The target was a DUF2185 domain-containing protein from Gammaproteobacteria. Its site was a set of strands bearing aromatic, aliphatic and acidic side chains, bordered by loops and a small stretch of helix.

Target sequence: MKFNDNYGVYVCPHVFNQESPVFVCVRDPDGDWQFFCHDEECPENSEPHLIGVGHLTEADPSINELTTLAPNTFAERQSPEEPWLFGEIE

Starting nanobody (VHH): DVQLVESGGGLVQAGGSLRLSCAASGFTIDDYNMYWGRQAPGKGREWVSGIFTIGNLKAYASSVKGRFTISRDNAKNTLYLQMNNLKPEDTALYYCARGESPSSYSHYWGQGTQVTVSS

Folding the sequences together gives this model.
Amino acid sequence: MKFNDNYGVYVCPHVFNQESPVFVCVRDPDGDWQFFCHDEECPENSEPHLIGVGHLTEADPSINELTTLAPNTFAERQSPEEPWLFGEIE
Amino acid sequence: DVQLVESGGGLVQAGGSLRLSCAASGFTIDDYNMYWGRQAPGKGREWVSGIFTIGNLKAYASSVKGRFTISRDNAKNTLYLQMNNLKPEDTALYYCARGESPSSYSHYWGQGTQVTVSS
């Protein structure tokens, strides 16, 4: 299963500026996908950018594995070469 | 100065439970993302679970989600992995690891503790 390339998702500035690959994805309670770098403070310290998800999936097809995330859950990985770990936001 | 010492492994029958411990020294475990990994004979390493500083969130590989629970006790500076409903495919050397900021890949891990699940 894959994202439609034009589907809008939120990204942190570090991912937006291509300074970092995606390390964390959160699907919020409203059902939107949020993508972050490895900096754990970034979600609270940065303003997100809205982009078409195709910009992420073209560079990293493993992002398409995240289409199955439920709202209020997240995925994290150790590097772009490692599988995703999956968790729930409590 | 950084050390991670795993314990609590052993031989257990399928369906059984074990709790692994990872005693940390040289750093405070709640300042870092902490992880459990495992390596079965003849296979590559596999990350099993992580516990994160932000929100105290926990994550699991699909193969163990619902059966394993990661936790930490900051007063004892110790990470735990509660493993329930163990299966023979869970047989592996289990090790804990410290994630690094800005990288989540750990450079510090111990020798591991062996878990063997008999059918």

All structures and binding outcomes here were computational predictions, not experimental measurements. Numbering was sequential along each chain, not by an antibody scheme.

At the start, the binder's W47, F52, L57 and A59 lay against the target's strands, and its Y60 made a backbone-to-backbone hydrogen bond with target F86. Binder N33 and T53 hydrogen-bonded to target E40. Each design made swaps in the baseline, the best nanobody so far.

Y35N in CDR1 with T53H in CDR2 ranked far lower than the start. Binder Y35 had hydrogen-bonded to target E76 and Q78 and rested against L85, a span probably beyond the shorter asparagine. T53H also replaced a partner of target E40. The model could not place this variant reliably, so its contacts were unknown.

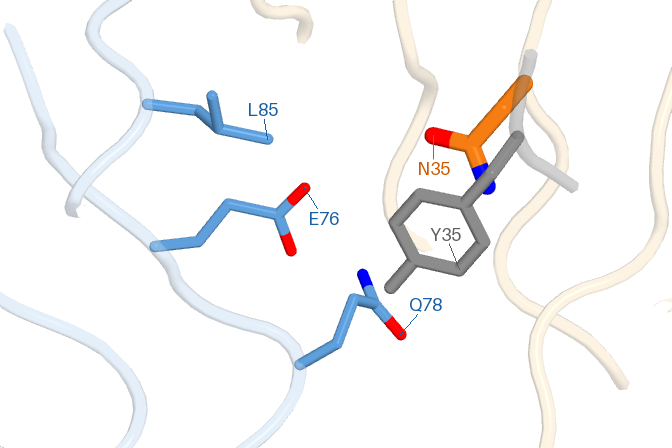
Y35N near target E76, Q78 and L85, with the old side chain gray, the new one orange and target residues blue. Each close-up shows one of several predicted models, with close polar atoms joined by dashes; only those that persist from model to model count as bonds in the text.

Y35F, L57D and A59K were disfavored by the calculation, and no dependable complex emerged. Phenylalanine kept the ring but lacked the hydrogen-bonding hydroxyl. The other swaps put charges where the binder had met target F74, L85 and F86, a hydrophobic patch unlikely to repay their loss of water.

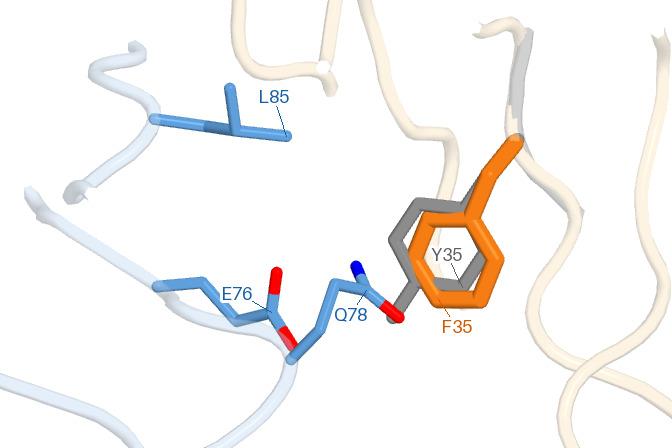
Y35F overlaid on the baseline pose, beside target E76, Q78 and L85.

With Y35R, plus P102N and Y105W in CDR3, predicted binding was reduced. Arginine might have paired with target E76, but no trustworthy pose supported that. Binder P102 had touched target H38 and bonded to it through the backbone, and asparagine may have loosened that loop. Binder Y105 had only grazed target Q78.

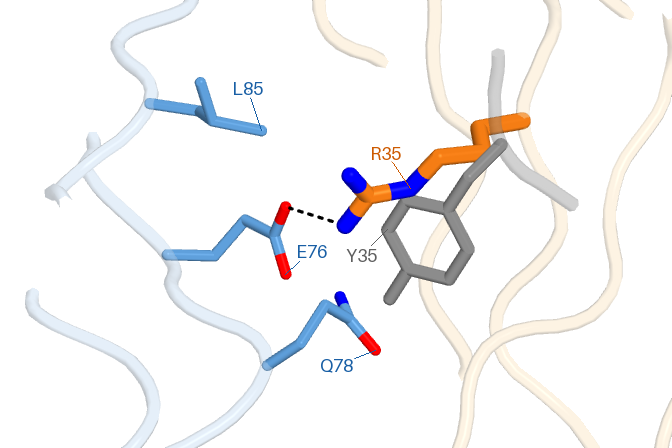
Y35R with target E76, Q78 and L85.

With Y35S, I54Y and S104Y, the modelled interaction got much weaker and the binder's placement was uncertain. Serine offered a hydroxyl without tyrosine's reach. The new rings replaced binder I54, which had leaned on target E40, and binder S104, which had no lasting contact.

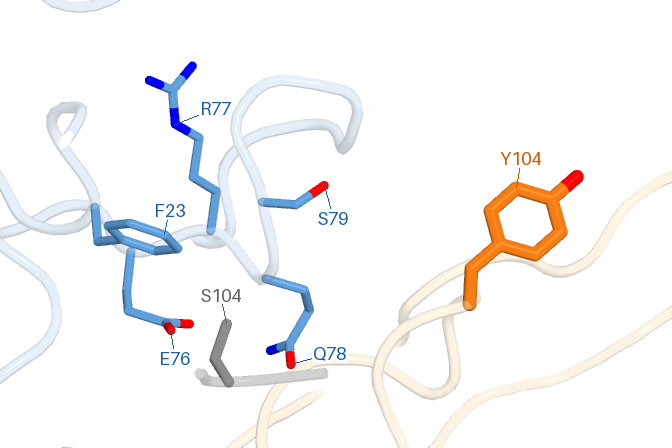
S104Y on the baseline pose, near target F23, E76 and Q78.

N33Y, I54R and A59I made the nanobody less likely to bind, by the model. Arginine seemed chemically suited to target E40, but N33Y replaced a hydrogen-bond partner of that residue, and branched isoleucine may have crowded target F74, L85 and F86. Without a reliable structure, these effects could not be separated.

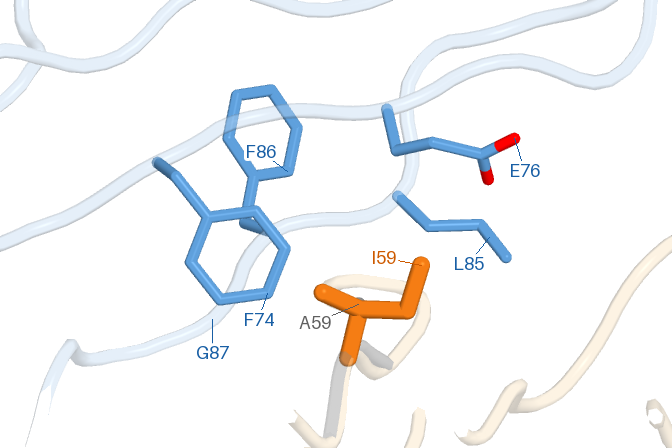
A59I superimposed on the baseline, among target F74, L85 and F86.

S104T with Y105P ranked lower and gave no settled pose. Neither original residue had much contact with the target, so the contacts did not explain the loss. Proline may have distorted CDR3 by restricting its backbone.

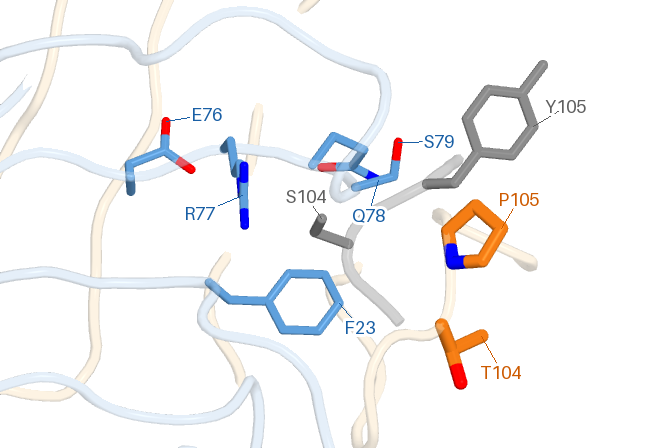
Y105P and S104T near target F23, Q78 and S79.

Y35N, I54N and A59W together were strongly disfavored by the calculation. The tyrosine spanning target E76 and Q78 was again removed, along with the isoleucine against target E40. Tryptophan was probably too bulky for alanine's place on the strands, though the geometry was unresolved.

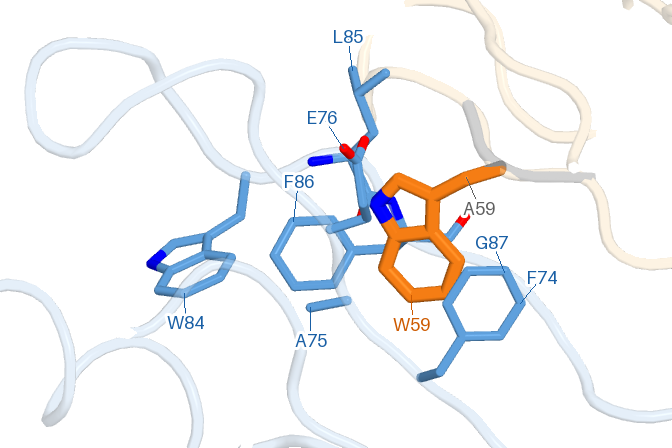
A59W laid onto the baseline pose, by target F74, E76, L85 and F86.

G99L and H107Y, both in CDR3, improved predicted binding. Neither position had held a steady contact before, but now the leucine lay against target H38 and the tyrosine against target Q78. Binder Y105 also gained contact with target S79, while binder Y35 lost its hydrogen bond to Q78. The added packing plausibly outweighed that loss. Both swaps entered the baseline, their separate shares unknown.

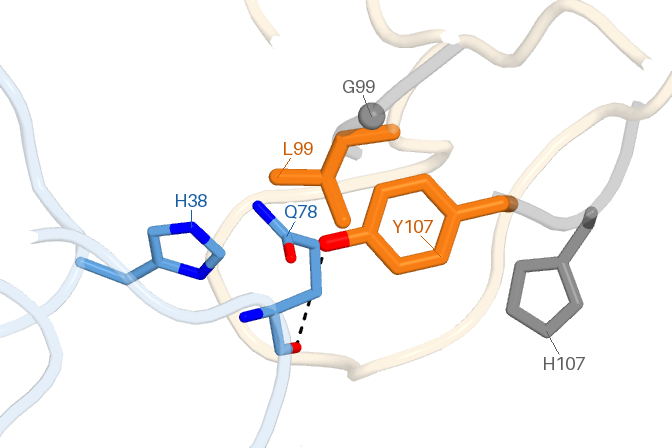
H107Y and G99L with target H38 and Q78.

Y35H, G55E and Y105L ranked far below this new baseline, with no reliable placement. Histidine may not have reached target E76 as tyrosine had, and G55E introduced a like charge near target E90. Leucine replaced a flat ring that now covered target F23, S79 and P80.

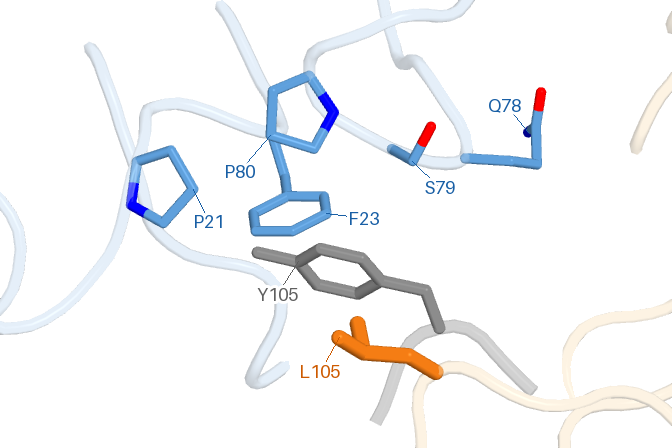
Y105L overlaid on the baseline, next to target F23, S79 and P80.

Y105I with Y107D sharply reduced predicted binding and left the pose in doubt. Both rings had lain along the target's Q78 to P80 loop. Smaller side chains would cover less of it, and aspartate added negative charge facing an already acidic protein.

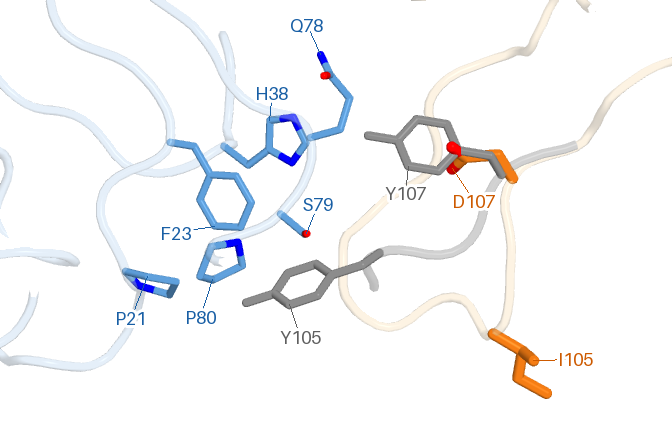
Y105I and Y107D on the baseline pose, with target F23, Q78, S79 and P80.

After K58L and Y107Q, the modelled interaction was much weaker and no clear arrangement emerged. Binder K58 had only brushed the strands near target E88, though its charge may have helped at a distance. Glutamine lacked the broad face that tyrosine had presented to target Q78.

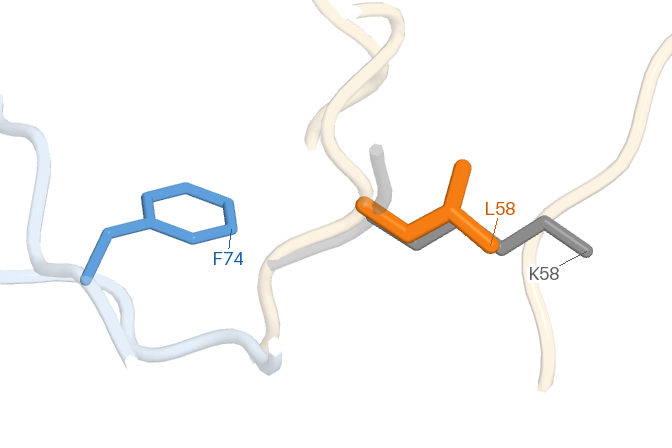
K58L superimposed on the baseline beside target F74.

G55A and Y107D were heavily disfavored by the calculation, which could not position the binder with confidence. Aspartate again replaced the ring on target Q78. Binder G55 had scarcely met target E90, so any cost from alanine may have lain in the shape of the CDR2 turn.

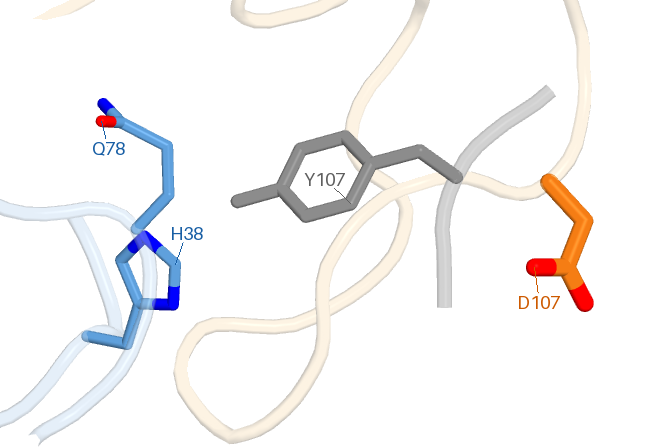
Y107D laid onto the baseline pose, near target H38 and Q78.

A design with A59V, P102T and Y107N was far less likely to bind, by the model, and its contacts could not be assigned. Valine added branching against the hydrophobic patch, threonine replaced a proline now only skimming target H38, and asparagine removed the ring on target Q78. Repeated losses suggested that binder Y107 mattered, although it was never swapped alone.

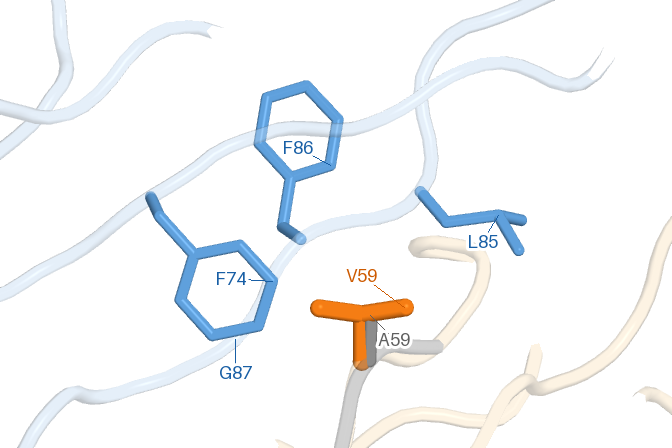
A59V on the baseline pose, among target F74, L85 and F86.

F52L, A59F and Y107L ranked much lower, without a credible pose. Leucines replaced one ring lying on target F74 and E76 and another on target Q78, while phenylalanine demanded far more room than alanine. Keeping these positions hydrophobic was apparently not enough.

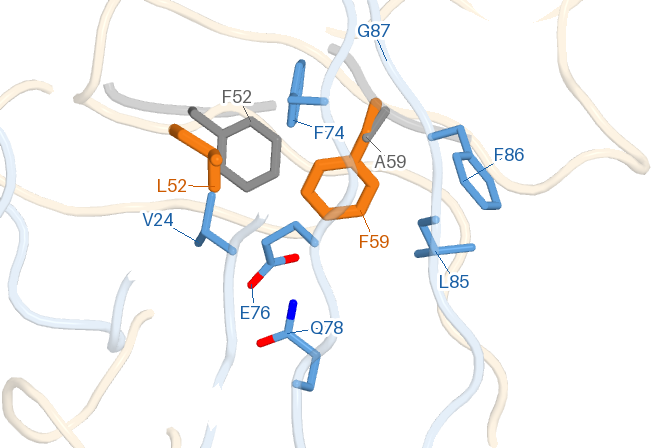
A59F and F52L with target F74, E76, L85 and F86.

F52R, I54R and P102Y greatly improved predicted binding. Binder R52 kept the phenylalanine's packing against target F74 and E76 and added salt bridges to E40 and E76. Where isoleucine had simply touched target E40, binder R54 also hydrogen-bonded to its backbone, lay along target P43 and E44, and formed a salt bridge with E44.

Binder Y102 turned a glancing contact with target H38 into packing and a hydrogen bond to its backbone, and binder A59 gained contact with target E76. Arginine probably suited this region because its long stem could pack while its charged tip reached the glutamates. No swap was isolated, and all three joined the baseline.

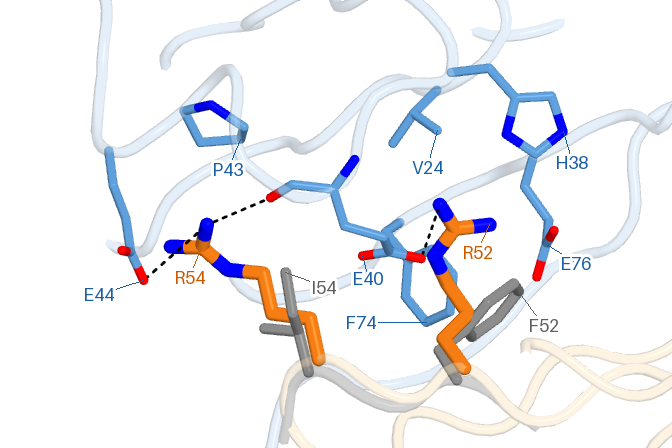
F52R and I54R among target E40, P43, E44, F74 and E76.

With R54K and A59L, the modelled interaction got weaker. Lysine kept the bond to the backbone of target E40 and formed salt bridges with target E41 and E44, but lost arginine's packing on P43 and E44. Leucine touched the same residues as alanine, and binder R52 and T53 gained contacts with target E40. Lost packing on the helix or crowding at binder position 59 may have outweighed those gains.

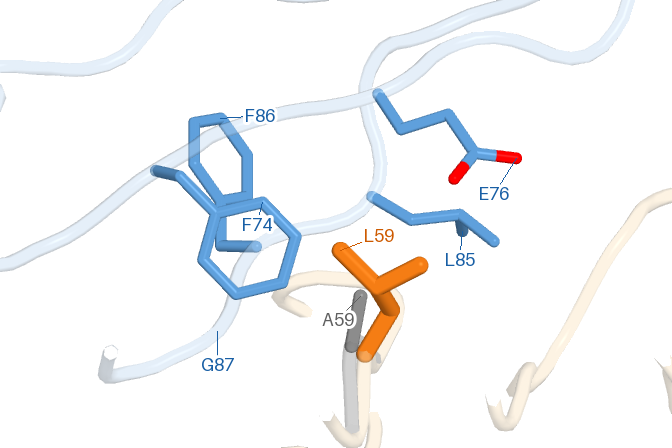
A59L with target F74, E76, L85 and F86.

Y35F, L57T and Y102F were strongly disfavored by the calculation. Binder F35 still touched target Q78 but lost both packing and the hydrogen bond with E76. Binder F102 stayed on target H38 without bonding to its backbone, and binder T57 still met target F74. Elsewhere, binder R52, R54 and A59 lost packing on target E76, E44 and F86, respectively. The missing hydroxyls were a plausible cause, though the smaller threonine could have contributed.

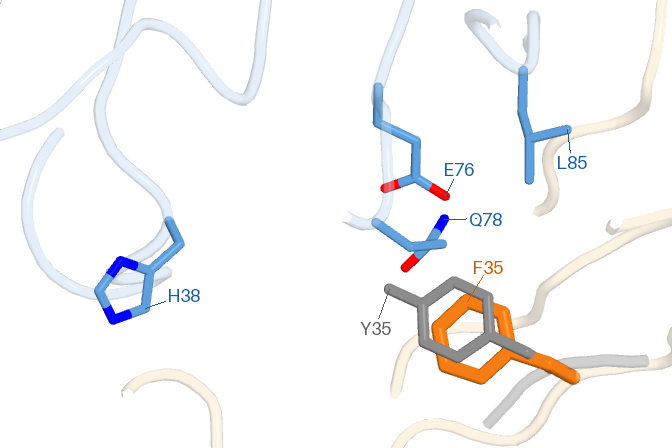
Y35F near target H38, E76, Q78 and L85.

The best design overall carried F52R, I54R, G99L, P102Y and H107Y. It ranked far higher than the start, and its interface was predicted with moderate confidence.

Final sequence: DVQLVESGGGLVQAGGSLRLSCAASGFTIDDYNMYWGRQAPGKGREWVSGIRTRGNLKAYASSVKGRFTISRDNAKNTLYLQMNNLKPEDTALYYCARLESYSSYSYYWGQGTQVTVSS

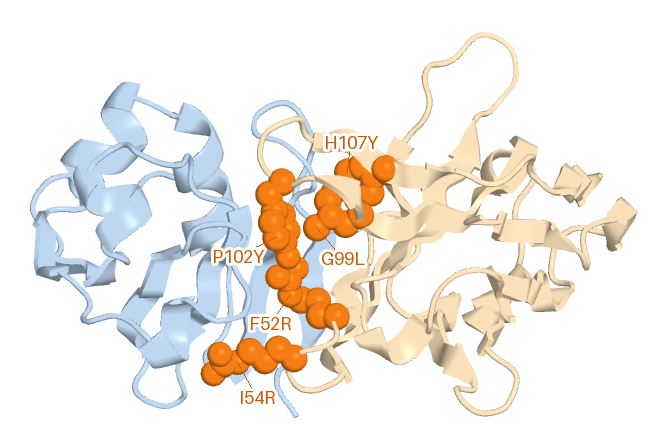
The final complex, with the target pale blue, the binder pale orange and side chains changed from the start as orange spheres.

The predictions favored a binder that met the target's E40, E44 and E76 with long, positive side chains, here R52 and R54. They favored tyrosines at binder positions 35 and 102, hydrogen-bonding to target E76 and the H38 backbone, and at 105 and 107, covering target F23 and the Q78 to P80 loop. Binder W47, L57 and a small A59 suited the hydrophobic patch on the strands. Further support came from binder N33, the Y60 backbone and K65, paired with target E40, F86 and E88, respectively.

Designs ranked lower whenever they replaced binder Y35, Y105 or Y107, enlarged A59 or added acidic residues. Those were the changes the predictions argued against, with the caution that every swap was judged in combination with others.